Biochemist: The target is a DUF3768 domain-containing protein from Hyphomicrobiales, possibly just one domain of it.

Target sequence: MSNDPAIVAKIRELNDQLRTTATGGKIVIVGALSGQPLSEHAAALSHVRRFDKFDEGNDPYGEHDFGAFEIDGQRYHWKIDYFALDEMSGSEHPEDPNVTVRVLSIYYAEDQ

Starting nanobody, numbered sequentially like the target: EVQLVESGGGLVQAGGSLRLSCVASGINIGNNVMAWYRQPPGNERDWVATIRDGRTRAADSVKGRFTVSRDNAKNTLYLQMNSLEPEDTATYYCWDANYEIWGQGTLVTVSS

Modelled complex:
Amino acid sequence: MSNDPAIVAKIRELNDQLRTTATGGKIVIVGALSGQPLSEHAAALSHVRRFDKFDEGNDPYGEHDFGAFEIDGQRYHWKIDYFALDEMSGSEHPEDPNVTVRVLSIYYAEDQ
Amino acid sequence: EVQLVESGGGLVQAGGSLRLSCVASGINIGNNVMAWYRQPPGNERDWVATIRDGRTRAADSVKGRFTVSRDNAKNTLYLQMNSLEPEDTATYYCWDANYEIWGQGTLVTVSS
């Protein structure tokens, strides 16, 4: 993570691109949600694409890399993780897509 | 049932200190993104500080004076408030971003 506003803005831009357009990284559905019907996957993906509830309480670093939402009483999380190209460790430069594998995971809140 | 219960508020003179507690039940607060907010009398609820992934960020108005922390063994979030000023008078709320749930609040009154 970085305190540099320009670096944070770049990370946020890349994260928003992945979330809203499904480009620039991987989107995976994990945990118990992965075994649910495609209609539930589609609904969850739609909510993630439209997610805009960022503030300092849930997004203190301004990266737009986490959110929670609810559909019909079921609570979901989405989260973006930044891996090095080998996908075995974290990226040291999340702002640089040439050295980062960006992964957005969607899952039930109870699955963490 | 998931609940957050704040305590530790009260009347304190300017320059004094208080520590607020927020005890969670029904969930483990673990690595949840958690925050303190405050609502001054007659005003909107404002962000105070957030803890995420062992790191913290605080609003400029309280930076250096307030410290958020947590004790996972006690399932409790804390707000250490030092060098209190009358402008810090507010109802302080604990918030869990993962469950999007608020506590009931605890009143802090700072007299001059």

Structural biologist: Every structure and binding effect we discuss is a computational prediction, not a measurement.

Biochemist: The first candidate has R to S at position 52, in CDR2. The arginine lies against the target's Y61 and forms a salt bridge with its D65. True or false: the variant binds less tightly than the starting design.

Structural biologist: True, it is predicted to bind less tightly. Serine only grazes the target's P60, and a few contacts elsewhere go too. It probably lacks both the reach and the charge to pair with D65.

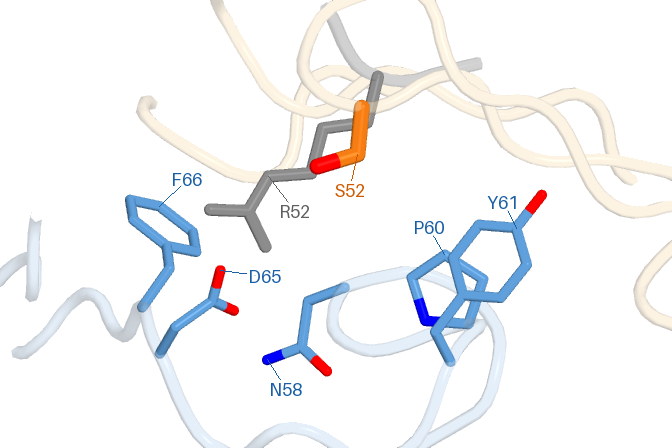
R to S at position 52 near the target's P60, Y61 and D65, with the old side chain gray, the new one orange and target residues blue. These views use one predicted model apiece and draw its polar contacts as dashes; the text goes by what most predictions agree on, which may be fewer bonds.

Biochemist: In CDR3, N98 rests against the target's F66 and H77, and its backbone hydrogen-bonds to H77. What's the likely effect of N to K at position 98?

Structural biologist: Likely a large loss in binding. No reliable bound arrangement emerges, so I can only infer that a long, charged side chain fits poorly beside those rings.

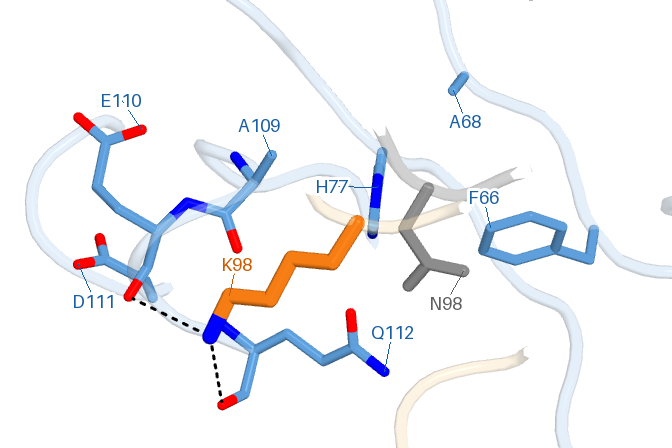
N to K at position 98, with the target's F66, A68 and H77.

Biochemist: V33, in CDR1, touches the target's N58 and F66. So if I introduce V to P at position 33, does binding go down?

Structural biologist: Yes, it is predicted to drop. Proline keeps both partners, but the binder's A35 and Y37 ease away from the target's G57, and its R52 from Y61. Proline's rigid backbone may disturb the surrounding surface.

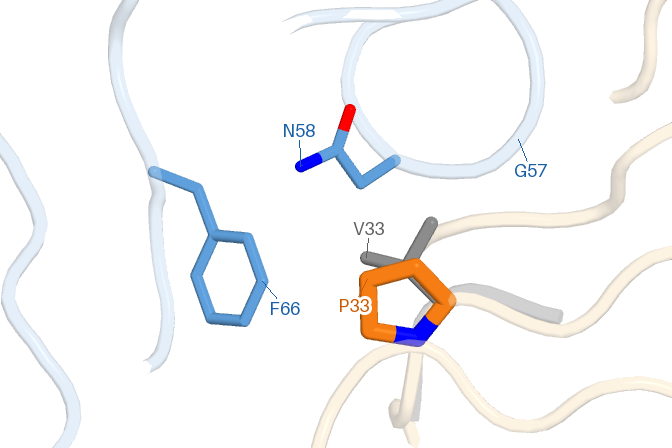
V to P at position 33, with the target's G57, N58 and F66.

Biochemist: Nearby, the binder's A35 sits against the target's G57. Does A to R at position 35 render the binder less effective?

Structural biologist: Yes, far less effective in the prediction, with no trustworthy docking. Alanine probably leaves room for the target's loop to approach, and arginine would fill that space.

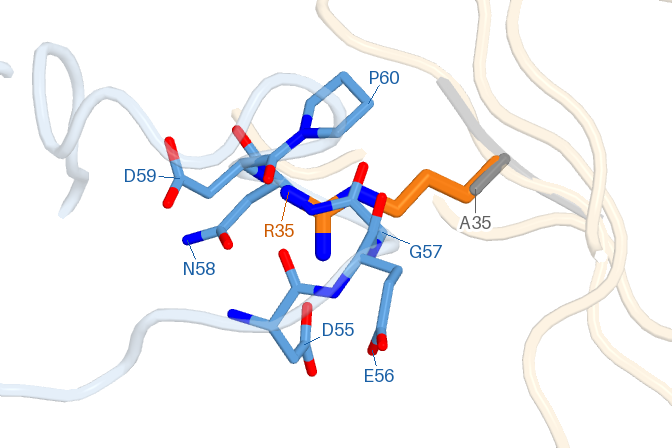
A to R at position 35, overlaid on the earlier design's pose, with the target's loop from D55 to P60.

Biochemist: Y99, in CDR3, lies along the target's R75 and hydrogen-bonds to it through the backbone. How would Y to R at position 99 change engagement?

Structural biologist: It greatly weakens predicted engagement, and the placement becomes uncertain. Plausibly, trading an aromatic ring for a positive charge beside R75 turns a favorable contact into repulsion.

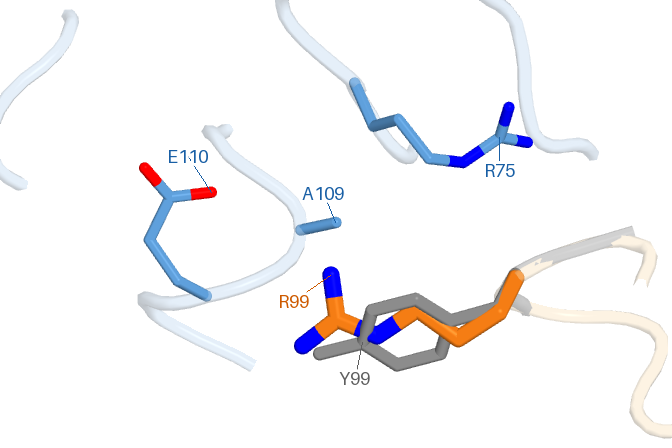
Y to R at position 99, with the target's R75, A109 and E110.

Biochemist: Back to the asparagine beside the target's F66 and H77, with N to F at position 98. Claim: this variant and the starting design bind about equally. True or false?

Structural biologist: False; the variant is predicted to bind far worse, without a dependable pose. An aromatic neighborhood doesn't guarantee room for another ring, and phenylalanine may be too bulky.

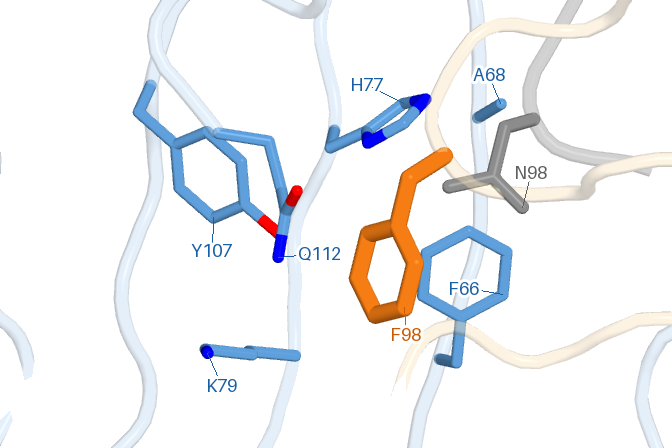
N to F at position 98, with the target's F66, H77, Y107 and Q112.

Biochemist: Then take N to L at position 98, against the same target rings. True or false: it binds less tightly than the starting design.

Structural biologist: True, much less tightly by prediction, and again the complex is unresolved. Leucine is close to asparagine in size, so bulk alone can't explain this position. The compact polar amide, or the backbone shape asparagine allows, probably matters.

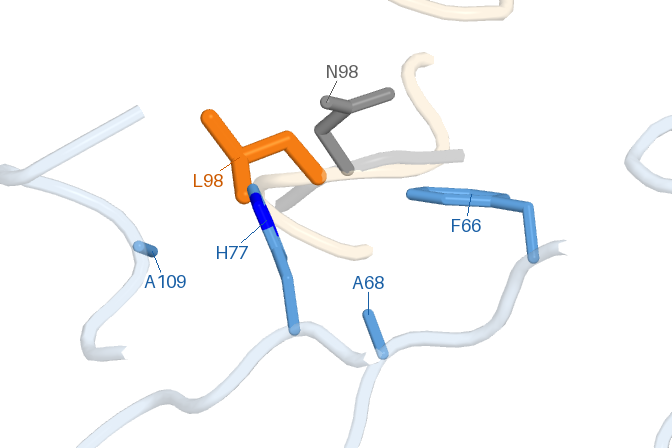
N to L at position 98, overlaid on the earlier design's pose, with the target's F66, A68, H77 and A109.

Biochemist: What's the likely effect of V to I at position 33, where valine meets the target's N58 and F66?

Structural biologist: Likely a large gain in binding, making this the best design so far. Isoleucine keeps both partners, while the binder's Y99 picks up the target's A109 and its R52 loses Y61. The extra carbon may fill the space more snugly while preserving valine's branched shape, though the contacts alone don't explain so large a gain.

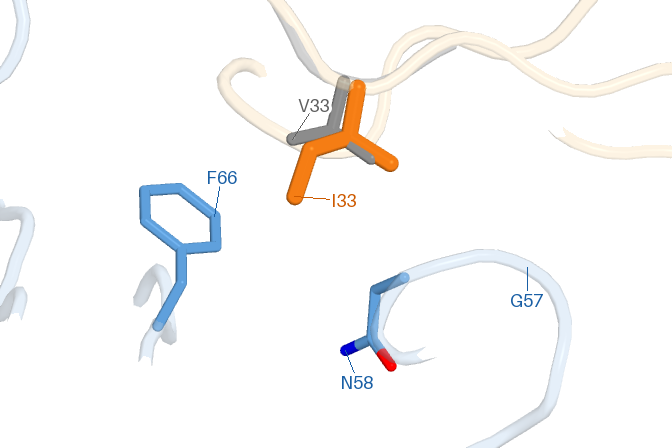
V to I at position 33, with the target's G57, N58 and F66.

Biochemist: We carry I33 forward. T50, in CDR2, hydrogen-bonds to the backbone of the target's E56 and G57 and touches P60. If I introduce T to E at position 50, does binding go down?

Structural biologist: Yes, the prediction drops steeply, and no convincing pose remains. Glutamate can't donate hydrogen bonds as threonine's hydroxyl does, and it would push a negative charge toward an acidic loop.

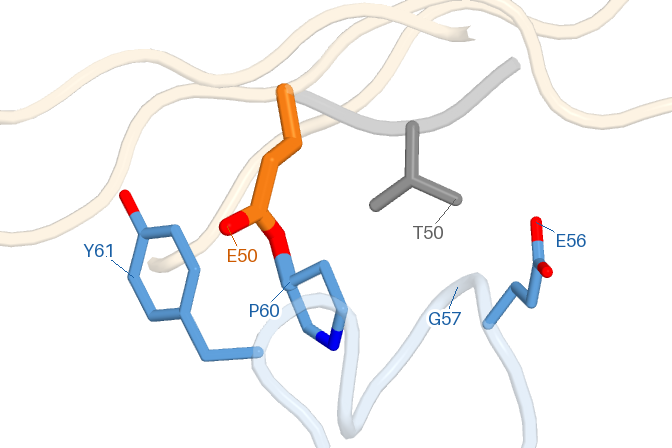
T to E at position 50, with the target's E56, G57, P60 and Y61.

Biochemist: N28, in CDR1, has no consistent contact with the target. Does N to S at position 28 render the binder less effective?

Structural biologist: No; it is predicted to be about equally effective. Serine also stays clear of the target, which probably explains it, although the binder's R52 regains the target's Y61. We keep N28.

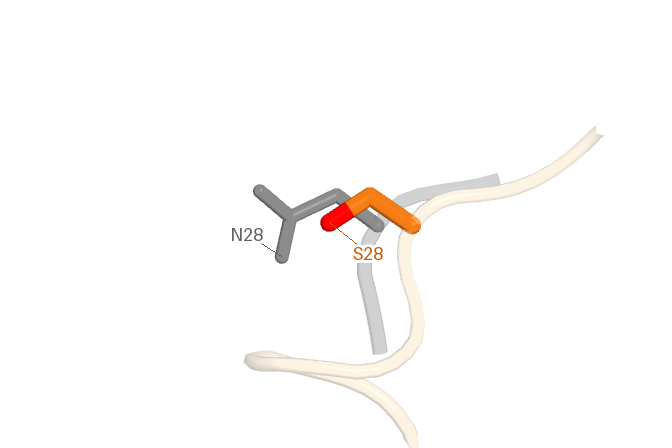
N to S at position 28, with no target residue close enough to draw.

Biochemist: T56, in CDR2, makes a backbone hydrogen bond to the target's Y61. How would T to R at position 56 change engagement?

Structural biologist: It weakens the modelled engagement. The backbone bond survives and arginine adds no partner, so the contacts don't explain the loss.

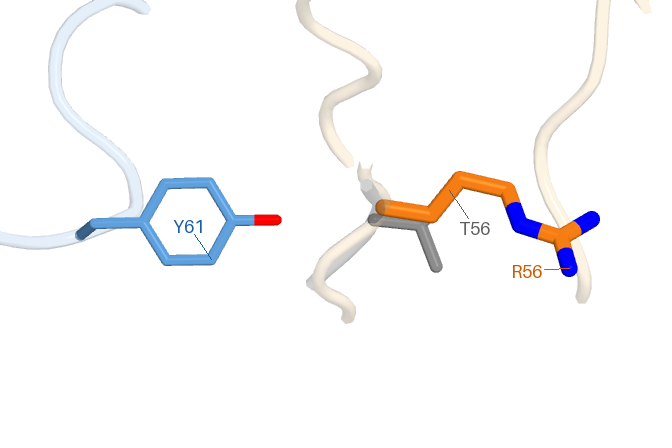
T to R at position 56, with the target's Y61.

Biochemist: N31, in CDR1, just brushes the target's Q112. Claim: with N to S at position 31, the variant and the best design so far bind about equally. True or false?

Structural biologist: True, about equally in the prediction. Serine hydrogen-bonds to Q112, and the binder's R52 gains the target's P60. A bond to the target's last residue, which may be mobile, seems to be worth little. N31 stays.

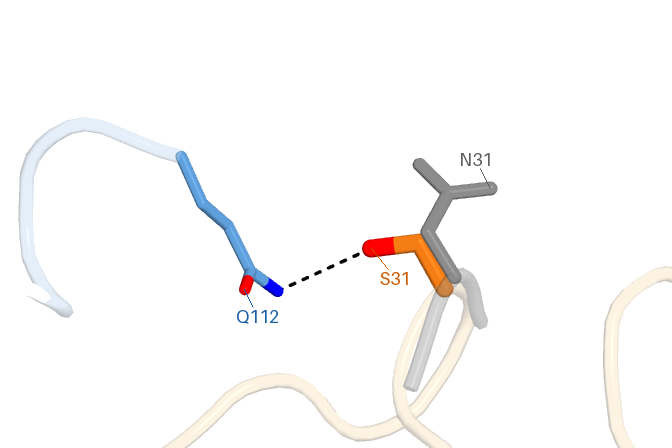
N to S at position 31, with the target's Q112.

Biochemist: Now R to K at position 52, where arginine currently holds only its salt bridge with the target's D65. True or false: the variant binds less tightly than the best design so far.

Structural biologist: False; it is predicted to bind more tightly, so K52 joins I33. Lysine keeps the bridge and also settles against the target's P60 and Y61. Its slimmer tip may fit better while retaining the charge serine lacks. The gain comes despite the binder's D53 now sitting near the like-charged D65.

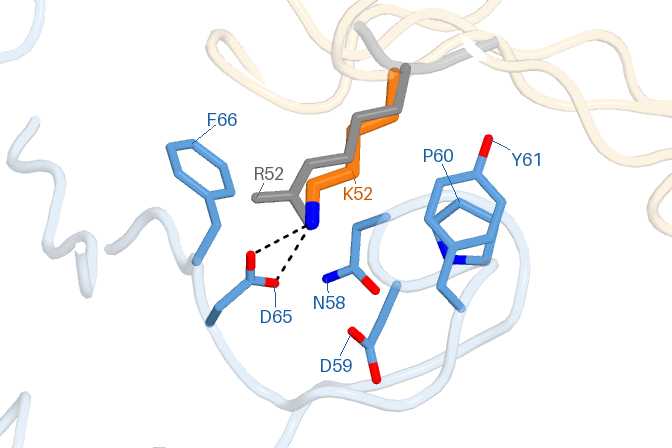
R to K at position 52, with the target's P60, Y61, D65 and F66.

Biochemist: W95, in CDR3, presses against the target's G57 and N58. What's the likely effect of W to Y at position 95?

Structural biologist: Likely a gain in binding, and Y95 is carried forward. Tyrosine only skims G57. The binder's K52 gains a backbone hydrogen bond to the target's Y61, while its T50 loses the one to G57. Perhaps removing the wide indole lets the loop seat better.

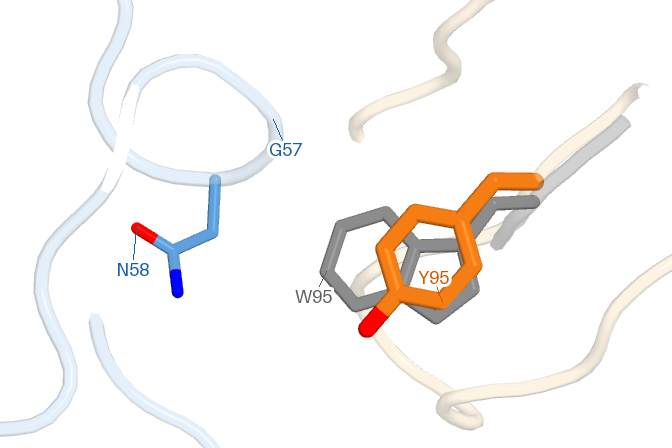
W to Y at position 95, with the target's G57 and N58.

Biochemist: The binder's R57, in CDR2, lies against the target's P60 and hydrogen-bonds to its backbone. If I introduce R to G at position 57, does binding go down?

Structural biologist: Yes, predicted binding falls sharply. Glycine makes only glancing contact with P60 and Y61, and the binder's K52 loses its backbone bond to Y61. New links from the binder's N31 to the target's Q112, and from R55 to E63, don't compensate. Arginine's grip on P60 probably anchors this edge.

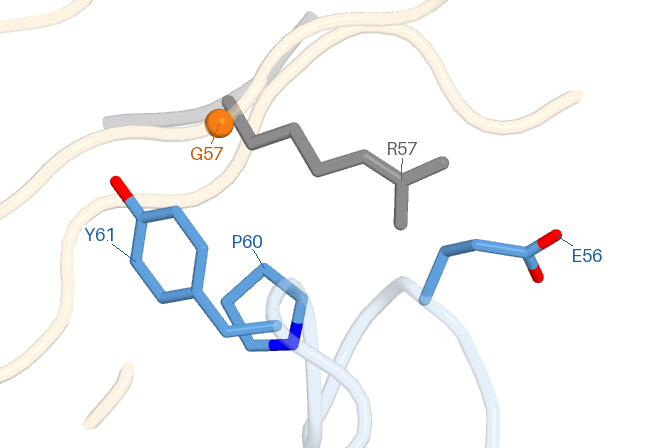
R to G at position 57, with the target's E56, P60 and Y61.

Biochemist: The binder's Y95 has just that light touch on the target's G57. Does Y to R at position 95 render the binder less effective?

Structural biologist: No; the prediction has it about equally effective. Arginine forms a salt bridge with the target's D55, and the binder's A35 and T50 close onto G57. The cost of taking a charge out of water may offset that. Evidently this position needn't be aromatic, but we keep Y95.

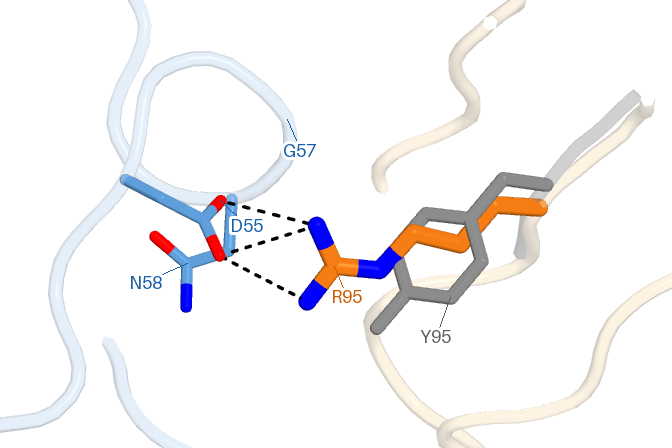
Y to R at position 95, with the target's D55, G57 and N58.

Biochemist: How would R to E at position 57 change engagement, given arginine's contact and hydrogen bond with the target's P60?

Structural biologist: It severely weakens predicted engagement. Glutamate lies against P60 and Y61 but makes no hydrogen bond there, and the binder's W47 loses its bond to the target's E56 backbone. Glycine and glutamate both lack a positive, hydrogen-donating side chain, which suggests that covering P60 isn't enough.

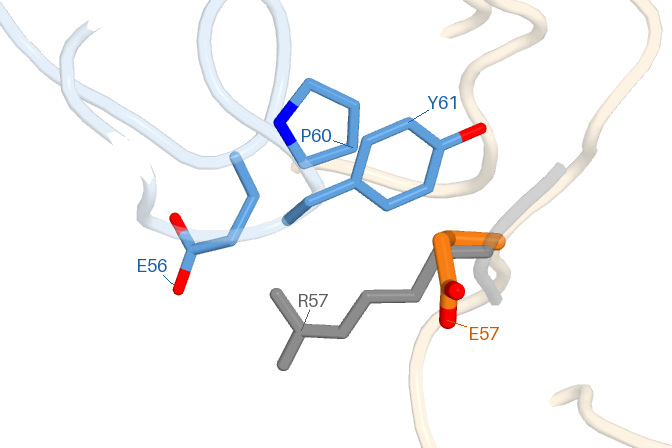
R to E at position 57, with the target's E56, P60 and Y61.

Biochemist: Next is I to Y at position 33, where isoleucine contacts the target's N58 and F66. Claim: the variant and the best design so far bind about equally. True or false?

Structural biologist: False; the variant is expected to bind far worse. Tyrosine keeps F66 but loses N58. The binder's K52 leaves the target's Y61 and picks up the N58 backbone and D59. The ring probably overfills a space suited to isoleucine and displaces its neighbor.

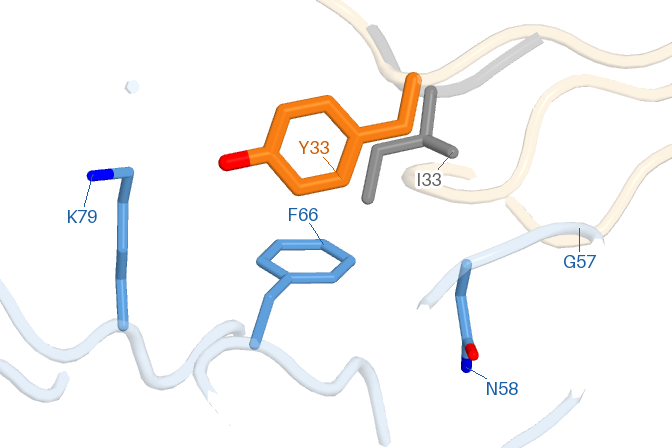
I to Y at position 33, with the target's G57, N58, F66 and K79.

Biochemist: Consider T to V at position 50. Threonine now hydrogen-bonds to the target's E56 backbone and touches P60. True or false: the variant binds less tightly than the best design so far.

Structural biologist: True, it is predicted to bind less tightly. Valine has nearly the same shape and keeps P60, but the E56 bond goes, as do the bonds from the binder's Y37 and W47 to that loop's backbone. As with glutamate, the missing hydroxyl is the likely cause.

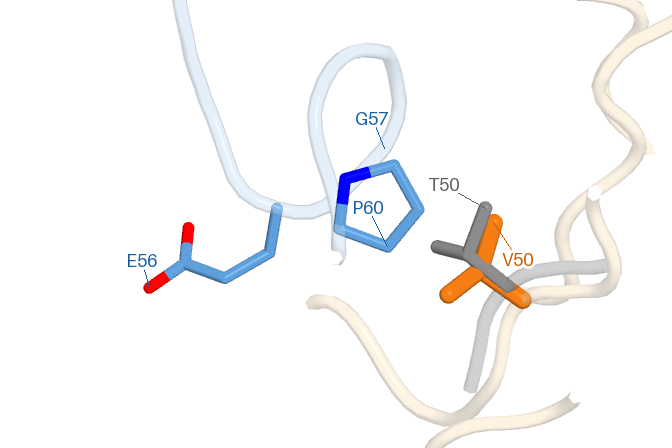
T to V at position 50, with the target's E56, G57 and P60.

Biochemist: Which design comes out best overall?

Structural biologist: The one with three substitutions: V to I at position 33, R to K at position 52 and W to Y at position 95. It is predicted to bind far better than the start, with a confidently modelled interface.

Final sequence: EVQLVESGGGLVQAGGSLRLSCVASGINIGNNIMAWYRQPPGNERDWVATIKDGRTRAADSVKGRFTVSRDNAKNTLYLQMNSLEPEDTATYYCYDANYEIWGQGTLVTVSS

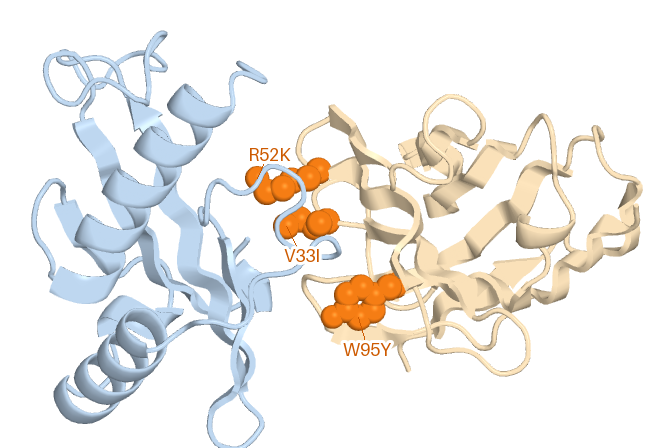
The whole final complex, with the target pale blue, the binder pale orange and the side chains that differ from the start as orange spheres.

Biochemist: So what does this target want from a binder?

Structural biologist: The predictions favor a close fit around its loop from E56 to Y61, with hydrogen bonds to the backbone. The binder supplies these through framework residues Y37 and W47, the hydroxyl of T50 and the long donor side chain of R57. Position 52 does best with lysine, which reaches the target's D65 while lying against P60 and Y61. Position 33 suits a branched aliphatic residue, best of all isoleucine, against the target's N58 and F66, and position 95 prefers tyrosine or arginine to tryptophan.

In CDR3, they favor keeping N98 beside the target's F66 and H77, and aromatic Y99 against its R75. The binder's E100 pairs with the target's K53, though no candidate tests it. Binder positions 28 and 31 accept serine with little change.

They disfavor arginine at binder positions 35, 56 and 99, glutamate at 50 or 57, proline or tyrosine at 33, and stripping the polar tips from 50, 52, 57 or 98. An added contact is no guarantee of better predicted binding; the gains here come from conservative substitutions that seem to refine the fit.